An antibody Fv against a DUF1508 domain protein

An arginine on a helix is the landmark of this site on our target, a DUF1508 domain-containing protein from Mycobacteriaceae. Every structure here is modelled, and every verdict on binding is a prediction drawn from that model rather than a measurement.

Target sequence: MYFTVTVTGDANRFPTWALYGDNHQMVAWAGEGFDSQSNATRAATAFKSGAATARYETFQDSGGSWRWRAWRSSDKVAASGESFDSRHNAERAAENVRANAPYATGP

Starting antibody: VH: QVQLVQSGAEVKKPGASVKVSCKASGYTFTQYFINWVRQAPGQGLEWMGEIETQGGHHYYDEKFQGRVTMTRDTSISTAYMELSRLRSDDTAVYYCARSRFIPPVSFDYWGQGTTVTVSS VL: DIQMTQSPSFLSASVGDRVTITCRASQSIGNFLAWYQQKPEKAPKRLIYKASSLASGVPSRFSGSGSGTEFTLTISSLQPEDFATYYCQQNYSSPHTFGQGTKLEIK

Computed backbone of the complex, before any changes:
């Protein structure tokens, strides 16, 4: 797994962070855009450090697909990079991030 | 009930080091950054750096690179700032302040300050 | 580094006056600006965050406005307890720089 921070240069893009698996699938992202690359990097660093102890929640979106998000206290610190066709698959994806994000390269 | 309590005043000679502590209570220490800010007598506020408290990763202002070390001990919810090779212009009040991991990242709670006097 | 310039450096006003303090950033910082009040011998206290959001417990006579490079702190009706030094700070990127301060004296 590896983190990336998107650099601002596109009028429709905001700085954010993403976490990719070794197959280059986006497995997680911040769940929000940031106004600066500095603040996106800062948030990615904090998620990496706290990923093992964050609270992971699975839920259905309005379209009926399953997703996960991660919380530290009342702050949403990460979201799933993709949606899933079952709760079980969303739970497995969240567990994969929880276990492996602390050892990812970057941000 | 969030509280940041700093160590007491210190008097140092030029060339020495000082280590200031900042003990957190009333919240989960590892869920916030700790920032260090100093204020020389009659002067404004100067940001020195910040530490990510869970992993220990830090960001220093370039002015303090090579002289400042920010650490923490999560078992006692305490952050530390050490400044080495002290000069007379390091005489200041040193504050710790916490900030969130995500916006807004302004400093919501501050320690009471620690006076460090550097004189020959 | 982003430079923050406050004006005026000193301000003398009477109780009941409307007071305005200006802060300018050397580059756009969006709304990533905070205002702090510091009384003699005390730690700073946050008044405003995200340029215009009032911090908890701060009287409504304080307000913030602006975005990009130009920001204003306003005290709508000055009270005796508002005698203090005021600082702006950008949180857009590291280093999180402060303005040089505005000392407000009561006539």
């Amino acid at each position: 797994m590896y983190f990336t921070v998107t650099v601002t240069g596109d009028a429709n893009r905001f700085p954010t962070w993403a976490l990719y698996g070794d197959n280059h699938q986006m497995v997680a992202w911040a769940g929000e855009g940031f106004d600066s690359q500095s603040n996106a990097t800062r948030a990615a660093t904090a998620f990496k450090s706290g990923a093992a102890t964050a609270r992971y929640e699975t839920f259905q979106d309005s379209g009926g697909s399953w997703r996960w998000r991660a919380w530290r206290s009342s702050d949403k610190v990460a979201a799933s990079g993709e949606s899933f066709d079952s709760r079980h698959n969303a739970e497995r994806a969240a567990e994969n991030v929880r276990a492996n994000a602390p050892y990812a390269t970057g941000p | 009930q969030v509280q940041l309590v700093q160590s007491g005043a210190e008097v140092k000679k030029p060339g020495a080091s000082v280590k200031v502590s900042c003990k957190a209570s009333g919240y989960t220490f590892t869920q916030y950054f700790i920032n260090w800010v100093r204020q020389a007598p009659g002067q404004g506020l100067e940001w020195m750096g910040e530490i990510e408290t869970q992993g220990g990763h830090h960001y220093y202002d370039e002015k303090f690179q090579g002289r400042v070390t920010m650490t923490r001990d999560t078992s006692i919810s305490t952050a530390y700032m050490e400044l080495s090779r002290l000069r007379s212009d390091d005489t200041a009040v040193y504050y710790c302040a916490r900030s969130r991991f995500i916006p807004p990242v302004s400093f919501d709670y501050w320690g009471q300050g620690t006076t460090v006097t550097v004189s020959s | 580094d982003i430079q923050m310039t406050q004006s005026p450096s000193f301000l003398s006003a009477s109780v009941g006056d409307r007071v305005t303090i200006t802060c300018r950033a050397s580059q756009s910082i969006g709304n990533f600006l905070a205002w702090y009040q510091q009384k003699p011998e005390k730690a700073p206290k946050r008044l405003i965050y995200k340029a215009s959001s009032l911090a908890s417990g701060v009287p409504s006579r304080f307000s913030g406005s602006g975005s990009g490079t130009e920001f204003t702190l306003t005290i709508s009706s000055l009270q005796p307890e508002d005698f203090a030094t005021y600082y702006c700070q950008q949180n857009y990127s590291s280093p999180h720089t402060f303005g040089q301060g505005t000392k407000l004296e009561i006539k």

Numbering runs sequentially along each chain, not by an antibody scheme. That arginine, target Arg42, is surrounded by heavy-chain Phe33, Glu50, Ser99, Arg100 and Val105. The heavy-chain CDR-H2 loop lies along target Thr45, Ala46 and Ser49, while the light chain meets target Asp35, Ser36, Ser38 and Asn39. Each round alters the best design so far and is compared with it.

1. Q: Would the variant with heavy-chain Gln54Tyr and Phe101Asp hurt the binder's grip on the target? A: Yes, it is predicted to weaken binding greatly. Gln54 in CDR-H2 rests against target Ser49, and Phe101 in CDR-H3 against target Ala46 and Arg72. The variant cannot be placed reliably. A small, charged aspartate probably covers alanine poorly, but either replacement could be responsible.

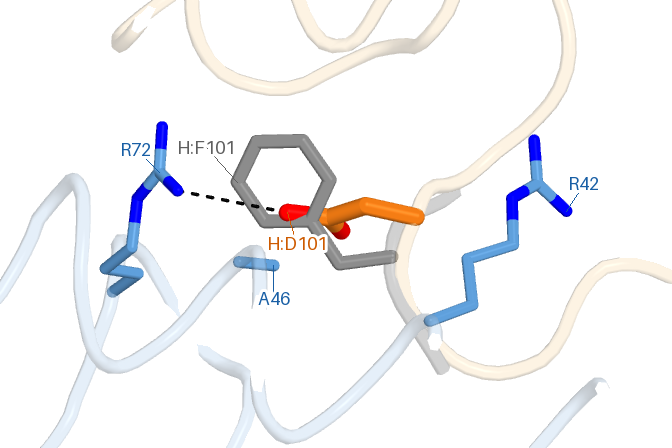
Heavy-chain Phe101Asp is shown with the old side chain gray, the new one orange, and target Arg42, Ala46 and Arg72 blue. Only one of the repeated predictions is pictured each time, with dashes for its possible hydrogen bonds; the discussion ignores those that don't recur across predictions.

2. Q: Assume light-chain Asn91Lys were introduced. Is binding predicted to drop? A: Yes, it is predicted to drop sharply. Asn91 in CDR-L3 hydrogen-bonds through its backbone to target Asn39. Lysine has the same backbone, yet no dependable complex emerges, so that bond does not explain the loss. Perhaps a longer, positive side chain fits badly near target Arg42.

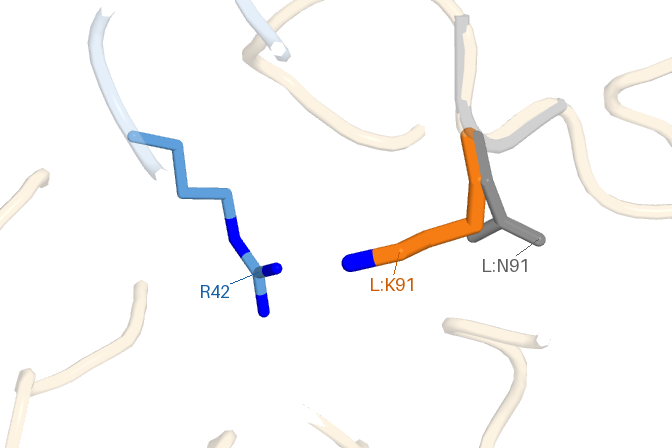
Light-chain Asn91Lys is laid onto the earlier design's pose, beside target Arg42.

3. Q: Is binding lost with heavy-chain Phe33Ala and Phe101Leu? A: Yes, predicted binding declines steeply. Phe33 in CDR-H1 lies against target Arg42, and Phe101 against target Ala46 and Arg72. With both rings gone, the antibody's position is uncertain. Aromatic faces pack well against arginine, which may be what is missed, though this round cannot separate the replacements.

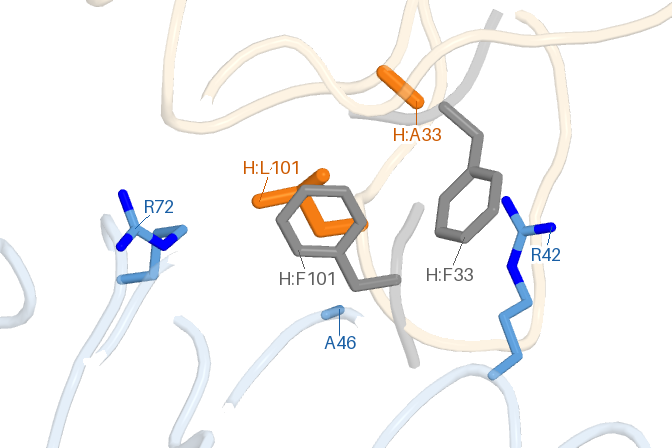
Heavy-chain Phe101Leu and Phe33Ala appear with target Arg42, Ala46 and Arg72.

4. Q: Is this binder improved by heavy-chain Ile102Leu and light-chain Phe32Asn? A: It appears so; predicted binding rises. In CDR-H3, Ile102 touches target Asp75, and leucine keeps that contact while also reaching target Phe34. In CDR-L1, Phe32 leans on target Asp35, whereas asparagine hydrogen-bonds to it. Heavy-chain Gln31 loses contact with target Ser73. Leucine suits a hydrophobic ring and an amide suits a carboxylate, so either may help. Both are carried forward.

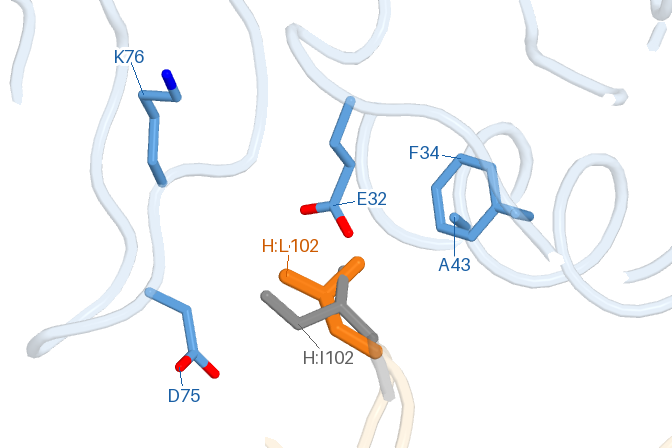
Heavy-chain Ile102Leu is shown among target Glu32, Phe34, Ala43, Asp75 and Lys76.

5. Q: Would the heavy-chain Arg100Asp variant hurt the binder's grip? A: Yes, it is expected to weaken binding severely. Arg100 in CDR-H3 forms a salt bridge with target Asp75 and bonds through its backbone to target Arg42. The variant has no trustworthy placement. Reversing the charge likely turns attraction to Asp75 into repulsion.

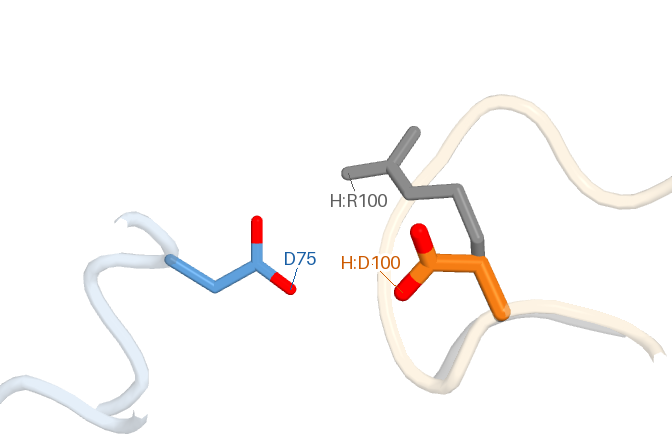
Heavy-chain Arg100Asp is overlaid on the earlier design's pose, near target Asp75.

6. Q: Assume heavy-chain Arg100Ala were introduced. Is binding predicted to drop? A: Yes, the predicted drop is large, and the binding geometry is again unresolved. Alanine cannot repel target Asp75, but it cannot form the salt bridge either. Taken with round 5, this suggests that losing arginine's reach and charge is damaging even without an opposing acid.

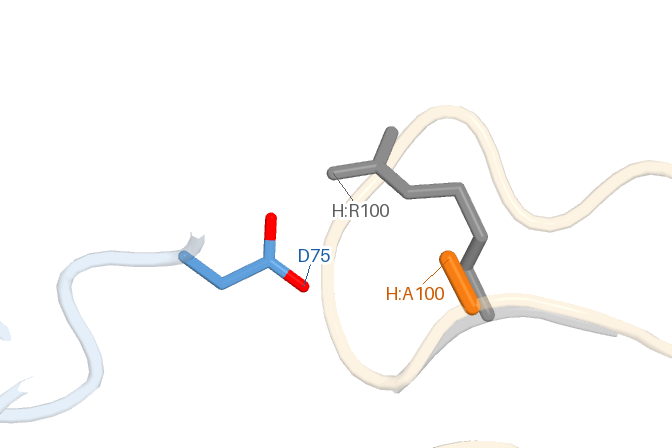
Heavy-chain Arg100Ala is shown with target Asp75.

7. Q: Is binding lost with heavy-chain Phe33Leu? A: Yes, computed binding declines greatly. Phenylalanine presses against target Arg42, while the leucine variant finds no convincing fit. Leucine is hydrophobic but branched, so the arginine seems to need a flat ring beside it. That reading also fits the alanine variant of round 3.

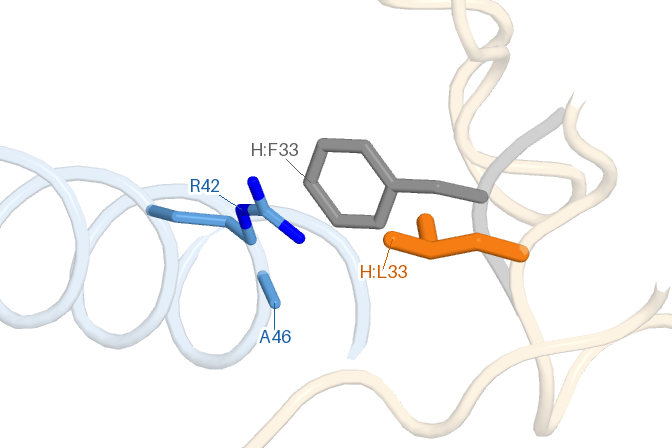
Heavy-chain Phe33Leu appears beside target Arg42 and Ala46.

8. Q: Is this binder improved by heavy-chain Gly55Arg and Arg100Asp? A: It appears not; predicted binding is far worse. Gly55 in CDR-H2 only grazes target Ser49, and Arg100 pairs with target Asp75. The new contacts cannot be read reliably. Arg100Asp alone causes a large loss in round 5, so we learn little about Gly55Arg.

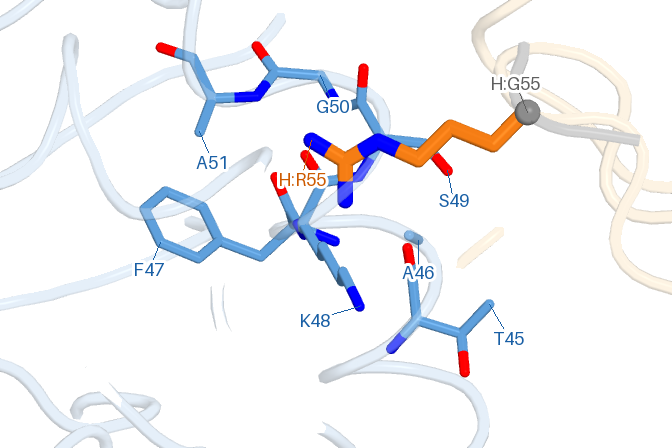
Heavy-chain Gly55Arg is laid onto the earlier design's pose, alongside target residues Thr45 through Ala51.

9. Q: Would the heavy-chain His58Thr variant hurt the binder's grip? A: No, predicted binding holds about steady. Neither residue makes a lasting contact with the target, although the CDR-H2 neighbours His57 and Tyr59 both meet target Thr45. This side chain probably points away from the interface. With no gain, His58 stays.

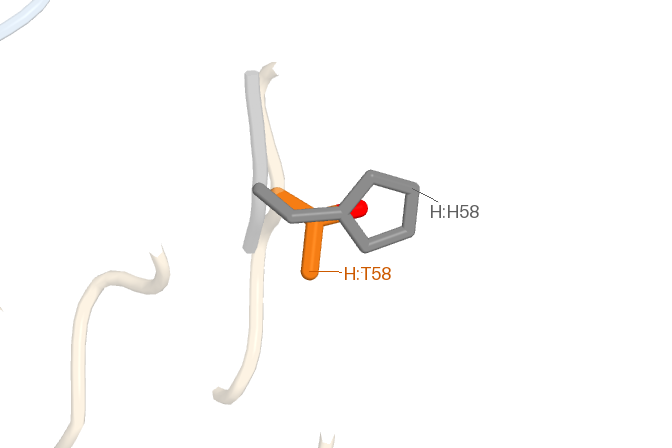
Heavy-chain His58Thr is shown with no target residue close enough to be drawn.

10. Q: Assume light-chain Asn91Leu and Tyr92Phe were introduced. Is binding predicted to drop? A: Yes, it is predicted to drop a long way. These CDR-L3 positions keep their backbone bonds to target Ser36 and Asn39, and Phe92 still lies against target Asp35 and Ser36. But without tyrosine's hydroxyl, the hydrogen bond to the Asp35 backbone disappears. Heavy-chain contacts shift too: Glu52, Leu102 and Pro103 leave target Thr45, Asp75 and Phe34, respectively, while Gln31, His57 and Leu102 pick up target Ser73, Ser49 and Ala43. The missing hydroxyl may matter, but so may the bulkier leucine.

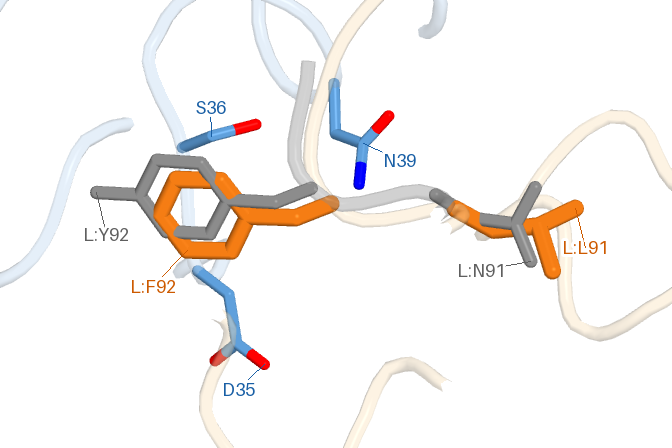
Light-chain Tyr92Phe and Asn91Leu appear with target Asp35, Ser36 and Asn39.

11. Q: Is binding lost with heavy-chain Glu52Leu? A: Yes, modelled binding declines sharply. Glu52 in CDR-H2 sits against target Thr45 and Ala46 and hydrogen-bonds to target Ser49. With leucine, no clear arrangement emerges. Its side chain cannot accept a hydrogen bond, which suggests that this part of the helix needs a polar partner.

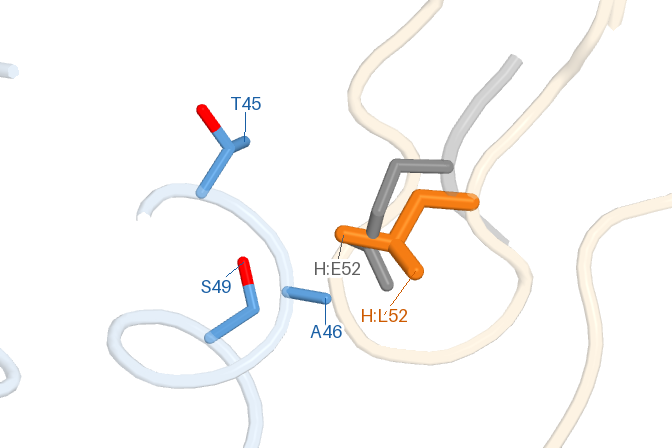
Heavy-chain Glu52Leu is shown beside target Thr45, Ala46 and Ser49.

12. Q: Is this binder improved by light-chain Tyr92Arg? A: It appears not; predicted binding hardly changes. Arginine gives up tyrosine's packing against target Asp35 but still hydrogen-bonds to that residue's backbone. It also keeps the packing against target Ser36 and the backbone bonds to Ser36 and Asn39. Set beside round 10, this hints that donating a hydrogen bond matters more here than having a ring. Tyr92 is retained.

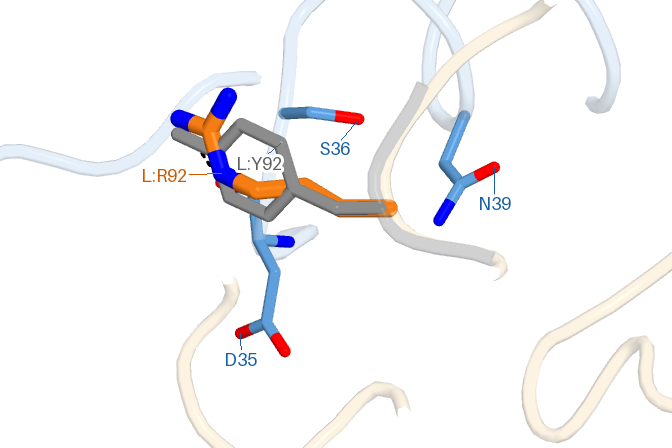
Light-chain Tyr92Arg appears with target Asp35, Ser36 and Asn39.

13. Q: Would the light-chain Gly30Lys variant hurt the binder's grip? A: No, it is predicted to improve it. Gly30 in CDR-L1 has no consistent contact with the target. Lysine reaches target Asp35, lies against it and forms a salt bridge. The gain plausibly comes from giving this acid a positive partner at a previously unused position. Lys30 joins the best design so far.

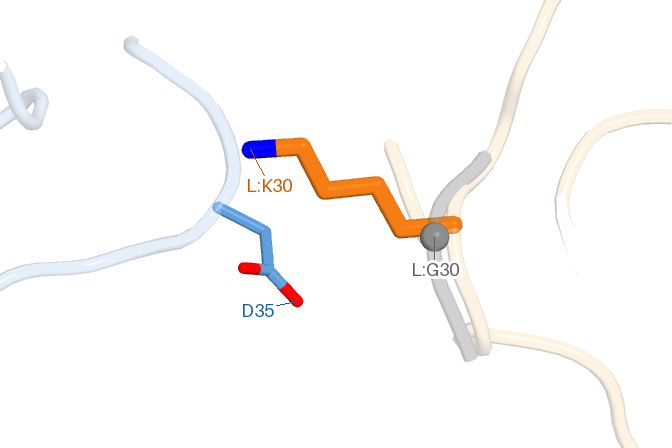
Light-chain Gly30Lys is shown with target Asp35.

14. Q: Assume heavy-chain Phe101Arg and Pro103Ser were introduced. Is binding predicted to drop? A: Yes, it is predicted to drop steeply. Phe101 covers target Ala46 and Arg72, with a backbone bond to target Arg42, and Pro103 rests on target Phe34. The variant's placement is unreliable. A new positive charge may be repelled by those arginines, and losing proline may loosen CDR-H3; we cannot tell which dominates.

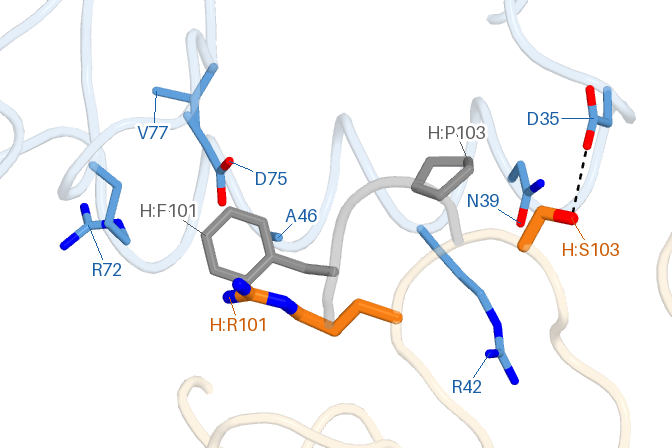
Heavy-chain Phe101Arg and Pro103Ser appear among target residues including Asp35, Arg42, Ala46 and Arg72.

15. Q: Is binding lost with heavy-chain Thr30Ala and Phe101Tyr? A: Some is; predicted binding declines. Thr30 in CDR-H1 bonds through its backbone to target Arg72, which alanine only brushes. Tyr101 keeps the contacts with target Arg42 and Ala46 but loses Arg72, although heavy-chain Gln54 gains a hydrogen bond there. Also lost are heavy-chain Glu50's packing against Arg42, light-chain Lys30's salt bridge and light-chain Tyr92's backbone bond to target Asn39. Together, these modest replacements seem to shift the wider interface.

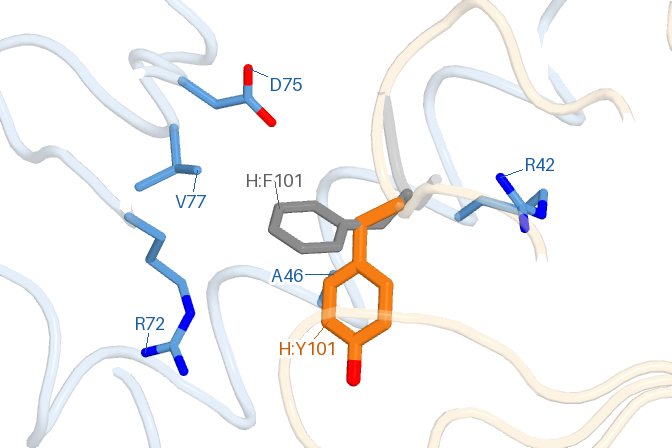
Heavy-chain Phe101Tyr is shown with target Arg42, Ala46, Arg72, Asp75 and Val77.

16. Q: Is this binder improved by light-chain Ser93Pro? A: It appears not; expected binding worsens greatly. Ser93 scarcely meets target Ser38, too light a contact to explain the result, and the variant yields no credible complex. Its neighbours Asn91, Tyr92 and Ser94 all bond to the target through their backbones, so proline's constrained ring may distort a loop whose shape matters.

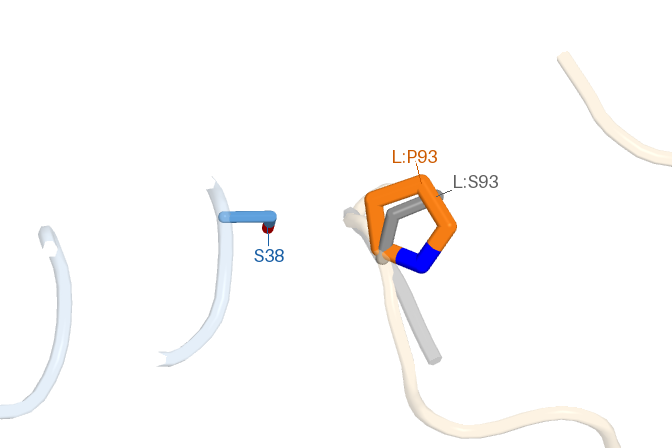
Light-chain Ser93Pro is overlaid on the earlier design's pose, near target Ser38.

17. Q: Would the heavy-chain Leu102His variant hurt the binder's grip? A: Yes, it is predicted to weaken binding severely. Histidine keeps leucine's contact with target Asp75 and adds a hydrogen bond to target Glu32, but no longer packs against target Phe34. Light-chain Tyr92 also loses its backbone bond to target Asn39. The position seems to prefer an aliphatic side chain, and a new hydrogen bond does not guarantee a gain.

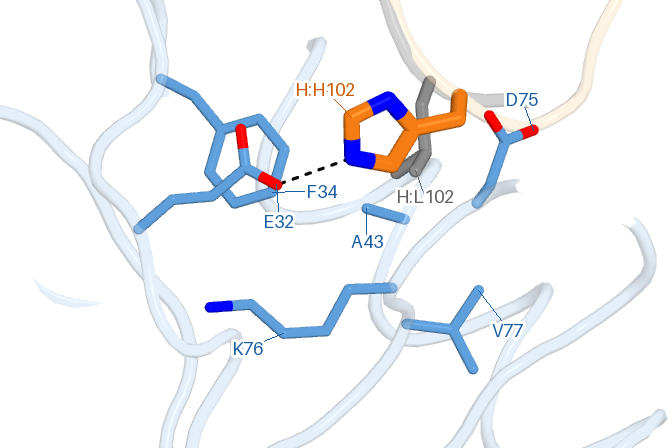
Heavy-chain Leu102His appears among target residues including Glu32, Phe34 and Asp75.

The best design overall carries heavy-chain Ile102Leu with light-chain Gly30Lys and Phe32Asn. It is predicted to bind far better than the start, with moderate confidence in the modelled interface.

Final sequence: VH: QVQLVQSGAEVKKPGASVKVSCKASGYTFTQYFINWVRQAPGQGLEWMGEIETQGGHHYYDEKFQGRVTMTRDTSISTAYMELSRLRSDDTAVYYCARSRFLPPVSFDYWGQGTTVTVSS VL: DIQMTQSPSFLSASVGDRVTITCRASQSIKNNLAWYQQKPEKAPKRLIYKASSLASGVPSRFSGSGSGTEFTLTISSLQPEDFATYYCQQNYSSPHTFGQGTKLEIK

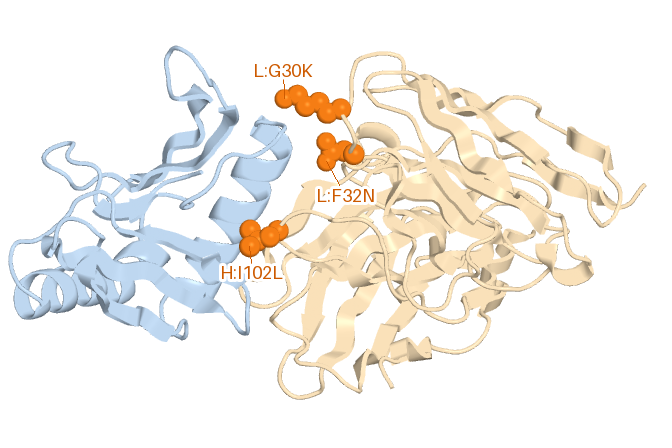
The whole final complex is shown with the target pale blue, the binder pale orange, and side chains that differ from the start as orange spheres.

What, then, does this target want? Around target Arg42, the predictions favor an aromatic ring at heavy-chain 33, alongside a salt bridge from heavy-chain Glu50 that no round tests. Elsewhere on the heavy chain, they favor a hydrogen-bond acceptor at 52 for target Ser49, arginine at 100 for target Asp75, and leucine at 102 for target Phe34. Phenylalanine looks best at 101, though it is only ever replaced in combination.

On the light chain, the predictions favor surrounding target Asp35 with complementary partners: lysine at 30, probably asparagine at 32, and a donor such as tyrosine or arginine at 92. They argue against lysine at light-chain 91, proline at light-chain 93, histidine at heavy-chain 102, and stripping away the rings that meet the target's arginines or the charge that meets its Asp75.